Design review of an antibody Fv against a DUF1580 domain-containing protein

The binder covered a largely helical surface of a DUF1580 domain-containing protein from Lipacirellulaceae, along with neighbouring loops. Arginines and glutamates lay there among leucines, isoleucines and threonines, offering both charged partners and nonpolar patches.

Target sequence: MQVAIENVAELLSVATAVERETGVRPHPTTCSRWIHKGVGGIRLKAMHLGGRPMTTRAAVREFIIARTEAAGLCSAEGCV

Starting Fv: VH: QVQLQESGPGLVKPSETLSLTCTVSGGSISRRPLSWVRQPPGKGLEWIGYILYNVLTNYNPSLKSRLTISVDMSKSQFSLTLSSATAADTAVYYCAREESPGIDLSLDYWGQGTLVTVSS VL: DIVMTQSPLSLPVTPGEPASISCRSSQSLLDENGYNYLAWYLQKPGQSPQLLIYLASNRYSGVPDRFSGSGSGTDFTLKISRVEAEDVGVYYCMQSLKFPLTFGQGTRLEIK

The two are predicted to dock like this:
Amino acid sequence: MQVAIENVAELLSVATAVERETGVRPHPTTCSRWIHKGVGGIRLKAMHLGGRPMTTRAAVREFIIARTEAAGLCSAEGCV
Amino acid sequence: QVQLQESGPGLVKPSETLSLTCTVSGGSISRRPLSWVRQPPGKGLEWIGYILYNVLTNYNPSLKSRLTISVDMSKSQFSLTLSSATAADTAVYYCAREESPGIDLSLDYWGQGTLVTVSS
Amino acid sequence: DIVMTQSPLSLPVTPGEPASISCRSSQSLLDENGYNYLAWYLQKPGQSPQLLIYLASNRYSGVPDRFSGSGSGTDFTLKISRVEAEDVGVYYCMQSLKFPLTFGQGTRLEIK
């Protein structure tokens, strides 16, 4: 089940949301890959508003964390 | 209830490395960014940097060349090191974090702060 | 870096009277989503800072409703409708739109 984006007023364009959370603005093709195909089956959650893909800083943060966990890094909370 | 507590030596000699630890209790550390903020005596607040998980860091450019922020997930501890300390690094150091993920990086939980003095 | 400028730097107030603190940013804090990424903190004497207002106008949980935030873009205001003795301390604005996060210089509120 996909976690819904709860507040449309938190939506930003995908590149902007990533830049606000990470300090680095991704190329549009990277944004498209992250929302449509993902990395290792982990997708950046997004919705379309007026034909534009939009996401939140929270969704970007969840995406980063999920990719890090899938890469085999275990925290004390997750592996113990 | 999440609690943050800073610890480390209160006195650091010039040119040596300033090292602090922030211990988090009462909650998980893996899903929340942690920021370090400092305040020289009698002066204002300066954001030092943050870390999310063990992979994403952002450092204040004014300190970046001397600064490392890291996390030890097994100990629920965040660390700050600032190399080549000078008297200008004398300050109360706070760790702080947001509780509501992904809204705006507003810092709603703060440690009590620990004074570090850089003096010979 | 986004520079945050507060005024006044010192604010003596009689108890029961209103107070108003201004914060101006060197760049707009208004993002595509219509939010202004501006927070207000209070540091009471001898204490750590505490969050009062986030996203320019939202009161943090447990903050009395005599505190209100307003403004957009580059100009922001914190208002206290009736100052109480417990409101003494230094007030800081902070922007969280872009890294590095930056604070204003602080406004010391004192009871005269």
């Amino acid at each position: 089940m996909q976690v819904a984006i709860e507040n449309v007023a938190e939506l930003l364009s995908v590149a902007t949301a990533v830049e606000r959370e990470t300090g680095v603005r991704p190329h549009p093709t990277t944004c498209s890959r992250w929302i449509h195909k993902g990395v290792g089956g982990i997708r950046l959650k997004a919705m379309h508003l007026g034909g534009r893909p939009m996401t939140t800083r929270a969704a970007v943060r969840e995406f980063i964390i999920a990719r890090t966990e899938a890469a085999g890094l275990c925290s004390a909370e997750g592996c113990v | 209830q999440v609690q943050l507590q800073e610890s480390g030596p209160g006195l650091v000699k010039p040119s040596e490395t300033l090292s602090l630890t922030c211990t988090v209790s009462g909650g998980s550390i893996s899903r929340r960014p942690l920021s370090w903020v400092r305040q020289p005596p009698g002066k204002g607040l300066e954001w030092i940097g943050y870390i999310l998980y063990n992979v994403l860091t952002n450092y204040n450019p004014s300190l970046k060349s001397r600064l490392t922020i890291s996390v030890d997930m097994s100990k629920s501890q965040f660390s700050l090191t600032l190399s080549s300390a000078t008297a200008a690094d004398t300050a109360v150091y706070y760790c702080a974090r947001e509780e509501s993920p992904g809204i705006d990086l507003s810092l709603d939980y703060w440690g009590q702060g620990t004074l570090v003095t850089v003096s010979s | 870096d986004i520079v945050m400028t507060q005024s006044p730097l010192s604010l003596p107030v009689t108890p029961g009277e209103p107070a108003s603190i201004s914060c101006r940013s060197s760049q707009s804090l208004l993002d595509e989503n219509g939010y202004n990424y501006l927070a207000w903190y209070l540091q009471k004497p001898g204490q750590s800072p505490q969050l009062l207002i986030y996203l320019a106008s939202n009161r943090y949980s447990g903050v009395p409703d005599r505190f209100s935030g307003s403004g957009s873009g580059t100009d922001f205001t914190l208002k206290i409708s009736r100052v109480e003795a417990e409101d003494v301390g230094v007030y800081y604005c902070m922007q969280s739109l872009k890294f590095p996060l930056t604070f204003g210089q602080g406004t010391r509120l004192e009871i005269k």

All structures and changes in binding were computed, not measured. H: and L: mark the binder's heavy and light chains, and unprefixed residues are the target's. Numbering is sequential along each chain, not by an antibody scheme.

Initially, CDR-H1 and CDR-H2 lay against the target helix carrying Arg61 to Glu69 and also reached Glu21 and Thr22. H:Glu98 in CDR-H3 paired with Arg61, while the light chain covered residues between Ala9 and Gly23. Each variant was built on, and compared with, the best design so far, called the working design.

The H:p.Pro33His variant was predicted to be beneficial. In CDR-H1, proline had simply rested against Arg61, whereas histidine hydrogen-bonded to both Glu21 and Arg61. Its ring can donate and accept hydrogen bonds, which probably suited this pair of opposite charges. The H:Arg31 backbone also gained a bond to Arg61, and the variant became the working design.

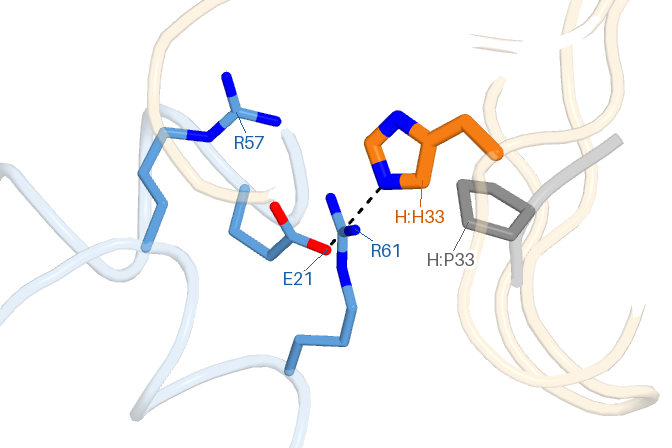
H:p.Pro33His beside Glu21, Arg57 and Arg61, with the old side chain gray, the new one orange and target residues blue. In every panel, a dashed line is a polar contact in that particular model; a bond that most other predictions lack is treated as absent in the text.

L:p.Glu32Gln/L:p.Leu97Phe was annotated as probably neutral for predicted binding. Glutamine in CDR-L1 stayed against Leu12 but lost glutamate's hydrogen bonds to Ser13 and Thr16. Phenylalanine in CDR-L3 kept the packing against Arg20 and bonded to it through the backbone. New bonds from L:Asn33 to the Ala9 and Leu11 backbones may have offset the losses. Neither swap was kept.

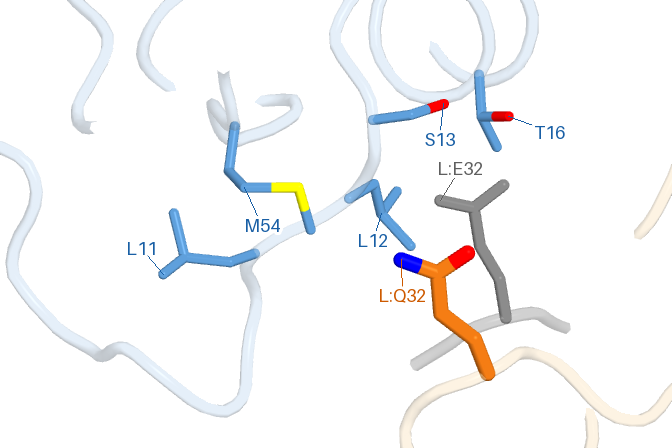
L:p.Glu32Gln with target residues Leu12, Ser13 and Thr16.

With H:p.Asn58Leu/L:p.Tyr35Trp introduced, predicted affinity fell. Leucine in CDR-H2 could not reproduce asparagine's hydrogen bond to the Thr22 backbone, while tryptophan in CDR-L1 extended tyrosine's contact with Ala9 to Glu10. Either the missing polar group or the bulkier ring could have been responsible, and both swaps were dropped.

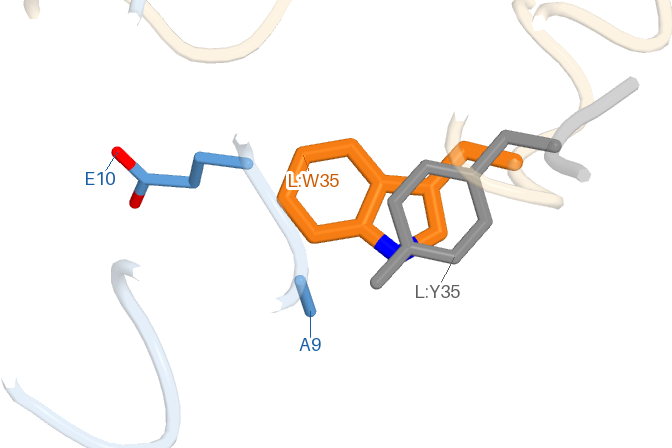
L:p.Tyr35Trp with target residues Ala9 and Glu10.

In terms of modelled binding, H:p.Leu105Asp/L:p.Asp31Ser presumably left the binder on par with the working design. Aspartate in CDR-H3 turned packing against Arg57 into a salt bridge, while serine in CDR-L1 gave up the salt bridge to Arg20. One ion pair may have balanced the other. The working design stood.

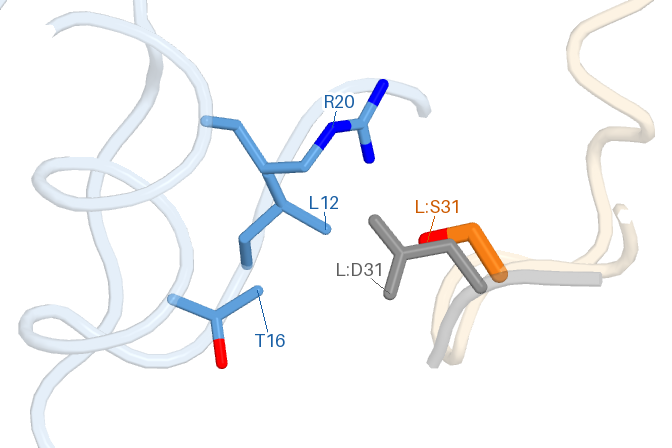
L:p.Asp31Ser with target residues Leu12, Thr16 and Arg20.

The computed verdict on H:p.Leu52Ile/H:p.Leu56Asp was strongly detrimental. These CDR-H2 leucines had lain against Arg61 and Thr22, respectively. The variant could not be placed reliably on the target, so no new contacts explained the result. Branching nearer the backbone or charge at a packing position may have spoiled the fit. The pair was discarded.

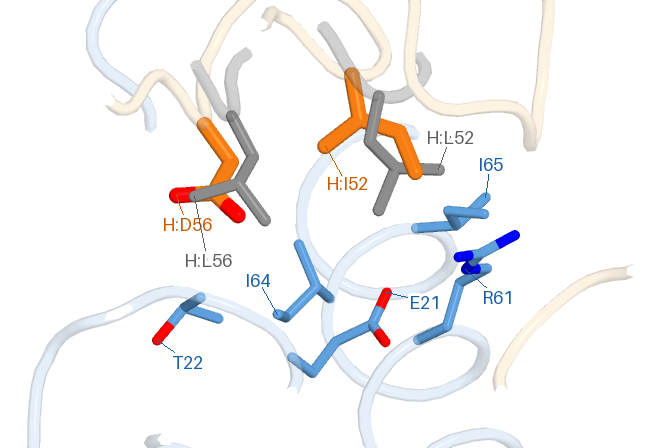
H:p.Leu52Ile/H:p.Leu56Asp with target residues Glu21, Thr22, Arg61, Ile64 and Ile65.

The prediction marked H:p.Leu56Lys/L:p.Leu97His as probably a worse binder. Lysine met Val24 instead of Thr22, and histidine held Arg20 by a backbone hydrogen bond without leucine's packing. The binder shifted, taking H:Leu52 off Arg61. The two leucines may have helped to seat it, and both were retained.

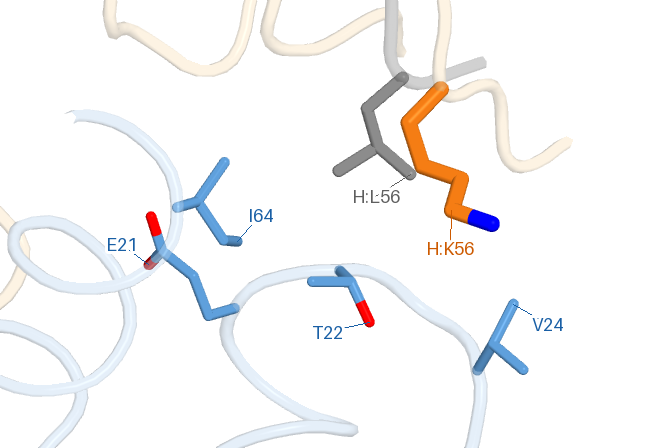
H:p.Leu56Lys with target residues Thr22 and Val24.

With H:p.Arg31Lys in place, computed affinity held steady. Lysine in CDR-H1 reproduced what arginine did in the working design: a salt bridge to Glu62, packing against Ile65 and a backbone bond to Arg61. Either long, positive side chain apparently served, and arginine stayed.

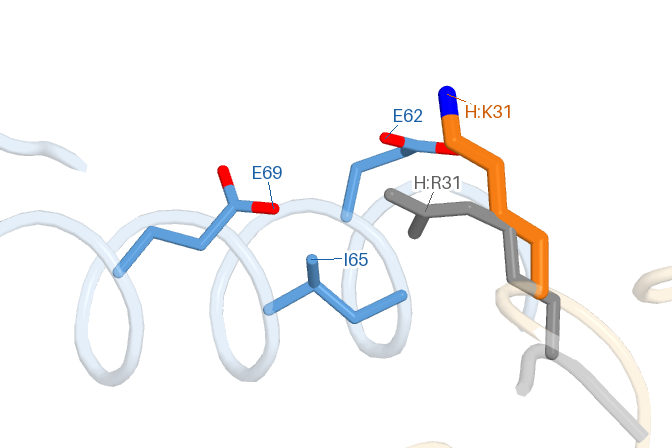
H:p.Arg31Lys with target residues Glu62, Ile65 and Glu69.

H:p.Gly102Thr/H:p.Leu105Ile was expected to make the binder superior to the working design. In CDR-H3, where glycine had only grazed the target, threonine lay against Glu10 and bonded to Arg57 through its backbone. Isoleucine contacted Arg20 instead of Arg57, and H:Glu98 gained a salt bridge to Arg57. This rearrangement plausibly outweighed losses that included the L:Asp31 bridge to Arg20 and the H:Asn58 bond to Thr22. Both swaps were carried forward, their shares of the gain unresolved.

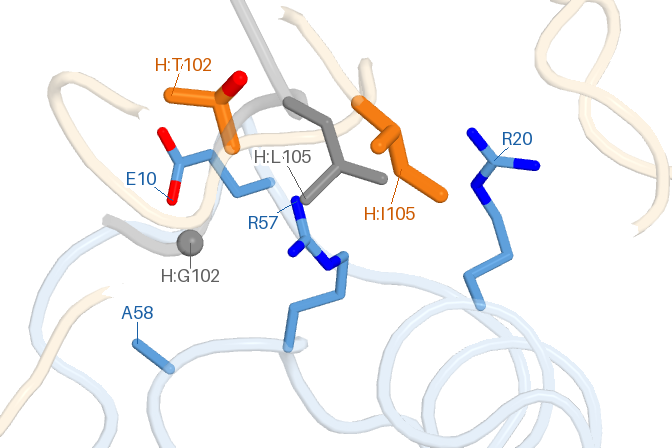
H:p.Gly102Thr/H:p.Leu105Ile with target residues Glu10, Arg20, Arg57 and Ala58.

The H:p.Tyr53Asp/H:p.Asp104Gly variant came out as beneficial in the prediction. Aspartate in CDR-H2 surrendered tyrosine's packing along Ile65, Thr68 and Glu69 and its bond to Glu69. Glycine in CDR-H3 lost a backbone bond to Arg57. These losses did not explain the gain, but a more flexible loop may have let the H:Ile103 backbone make its new bond to Glu10. H:Asn58 and L:Asn33 also bonded to the Thr22 and Ser13 backbones, respectively. Both swaps joined the working design.

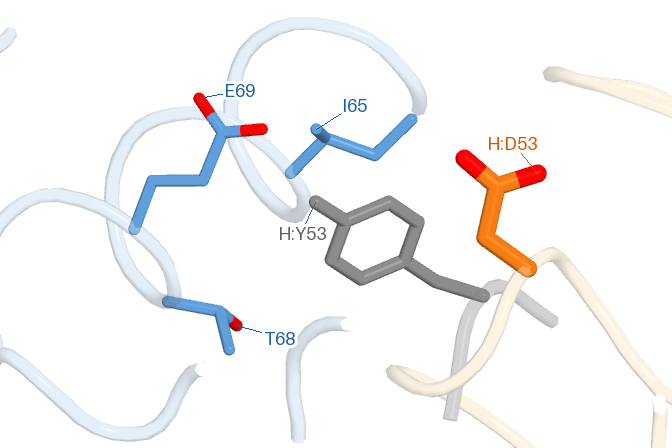
H:p.Tyr53Asp with target residues Ile65, Thr68 and Glu69.

H:p.Asn58Lys/L:p.Phe99Tyr was annotated as probably weakening predicted binding. Tyrosine in CDR-L3 remained against Gly23 and added a hydrogen bond to the Arg20 backbone, but lysine lost the bond to Thr22. This again hinted that asparagine suited the site, although neither swap was tested alone. Neither was adopted.

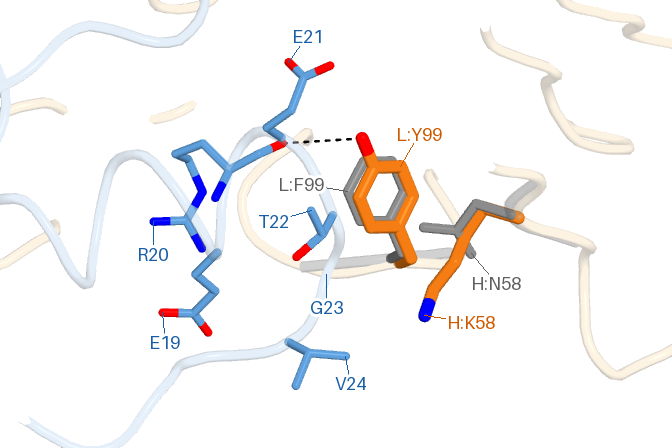
H:p.Asn58Lys/L:p.Phe99Tyr with target residues Arg20, Thr22 and Gly23.

With H:p.Leu52Thr/H:p.Asn58Tyr introduced, predicted affinity fell sharply. The swaps removed the leucine that lay against Arg61 and the asparagine bonded to Thr22, and no dependable bound arrangement emerged. A shorter, polar threonine and a bulky tyrosine may each have fitted poorly. The variant was set aside.

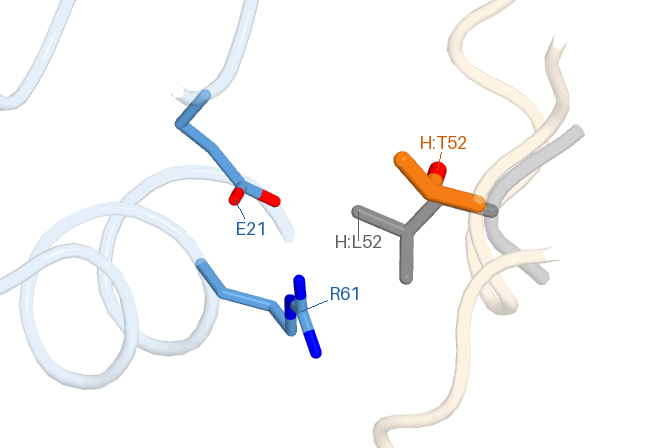
H:p.Leu52Thr with target residues Glu21 and Arg61, the variant overlaid on the earlier design's pose.

For modelled binding, H:p.Val55Gly/L:p.Phe99Leu presumably made the binder far inferior to the working design. Glycine in CDR-H2 lost valine's contact with Thr68, and leucine only brushed Gly23, where the aromatic ring had rested. The binder moved, separating H:Leu56 from Thr22 and H:Glu98 from Arg57. Trimming two nonpolar supports together may have unseated it, and the pair was rejected.

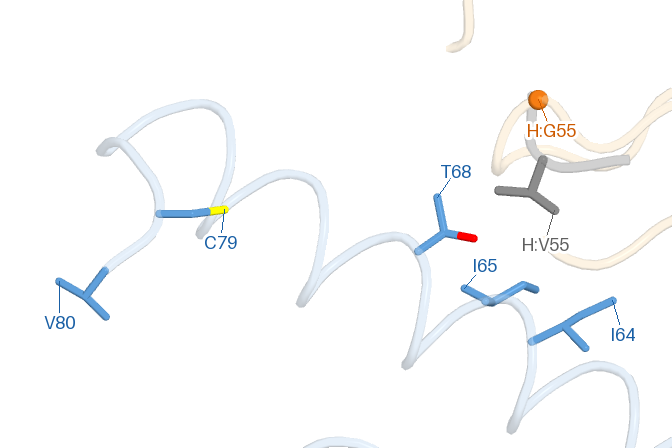
H:p.Val55Gly with target residues Ile64, Ile65 and Thr68.

The predicted verdict on H:p.Pro101Ser/L:p.Asn33Thr was severely detrimental. Proline in CDR-H3 had fitted against Arg57, Ala58 and Arg61, whereas serine hardly reached the target. Threonine in CDR-L1 kept the Leu12 contact but lost asparagine's bonds to Ser13. Lost packing, loop rigidity or hydrogen bonding could each have contributed. The working design was unchanged.

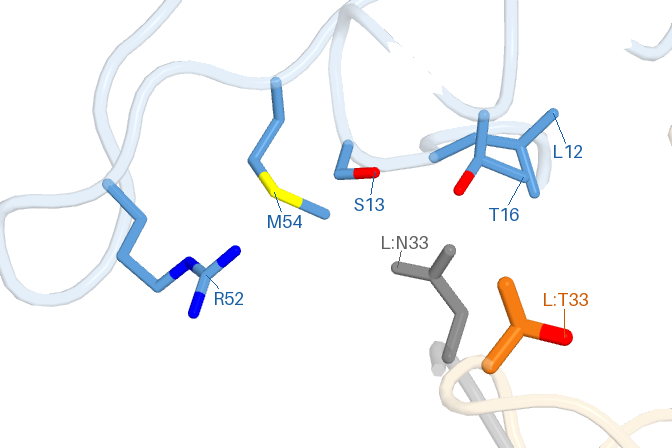
L:p.Asn33Thr with target residues Leu12, Ser13 and Thr16.

The prediction marked H:p.Leu52Met as probably a neutral change. Methionine preserved the packing against Arg61 and also reached Ile65, without evident benefit. The site seemed to accept a flexible nonpolar chain. Isoleucine and threonine, both branched beside the backbone, may have fitted less well, though each had come with a second swap. Leucine stayed.

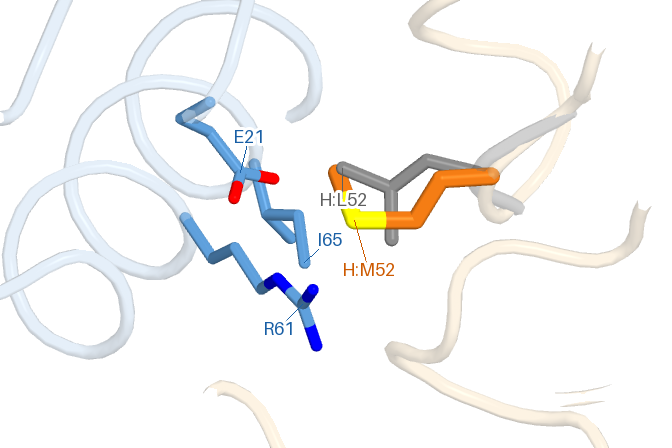
H:p.Leu52Met with target residues Glu21, Arg61 and Ile65.

With L:p.Tyr35Val introduced, computed affinity fell. Tyrosine by then lay against Leu12, and valine, probably too short, made no lasting target contact. H:Pro101 and H:Thr102 also lost their hold on Arg57. Since the tryptophan-containing pair had fared worse too, bulk alone was not clearly the requirement. Tyrosine was retained.

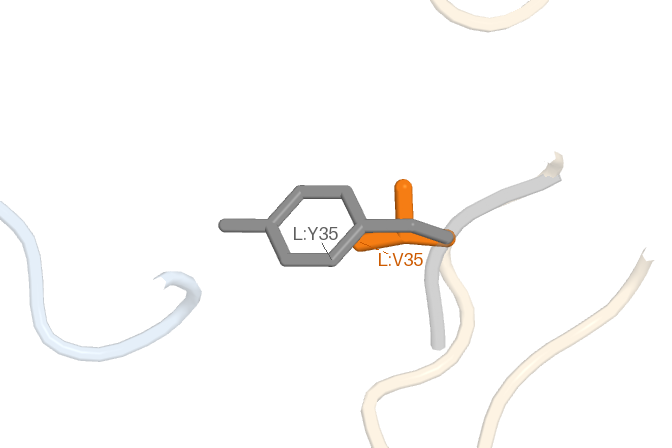
L:p.Tyr35Val with the old binder overlaid on the new pose and no target residue near enough to draw.

The best design overall carried H:p.Pro33His/H:p.Tyr53Asp/H:p.Gly102Thr/H:p.Asp104Gly/H:p.Leu105Ile. It was predicted to bind far better than the starting Fv, with moderate confidence in the modelled interface.

Final Fv: VH: QVQLQESGPGLVKPSETLSLTCTVSGGSISRRHLSWVRQPPGKGLEWIGYILDNVLTNYNPSLKSRLTISVDMSKSQFSLTLSSATAADTAVYYCAREESPTIGISLDYWGQGTLVTVSS VL: DIVMTQSPLSLPVTPGEPASISCRSSQSLLDENGYNYLAWYLQKPGQSPQLLIYLASNRYSGVPDRFSGSGSGTDFTLKISRVEAEDVGVYYCMQSLKFPLTFGQGTRLEIK

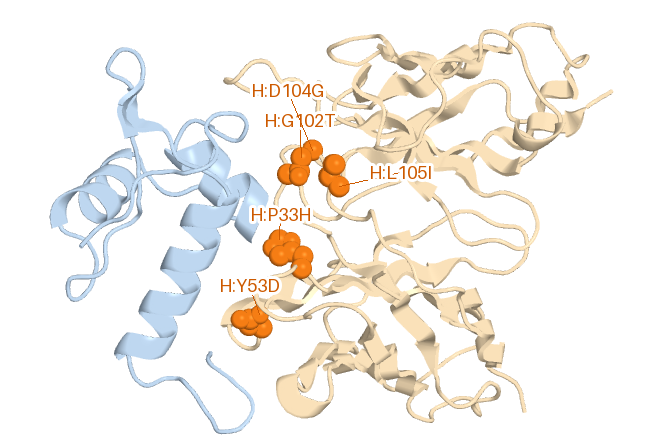
The final complex, with the target pale blue, the binder pale orange and side chains that differ from the start as orange spheres.

The predictions favored a binder organized around the target's Arg57, Arg61 and Glu21. That meant a hydrogen-bonding ring at H:His33, the only gain traced to a single swap, and an acid at H:Glu98 pairing with both arginines. Nonpolar packing came from H:Pro101 and leucine or methionine at H:52, while arginine or lysine at H:31 served Glu62. CDR-H3 did best with H:Thr102, H:Gly104 and H:Ile105, all introduced in pairs, and with backbone bonds to Arg57 and Glu10.

Around that centre, they favored nonpolar H:Val55 and H:Leu56 against Thr68 and Thr22, aromatic L:Tyr35 and L:Phe99 against Leu12 and Gly23, and the short amides of H:Asn58 and L:Asn33 bonding to Thr22 and Ser13. They argued directly against valine at L:35. On paired evidence only, they also discouraged charge at H:56, branching beside the backbone at H:52, shrinking H:Val55 or L:Phe99, and replacing H:Pro101 or either asparagine.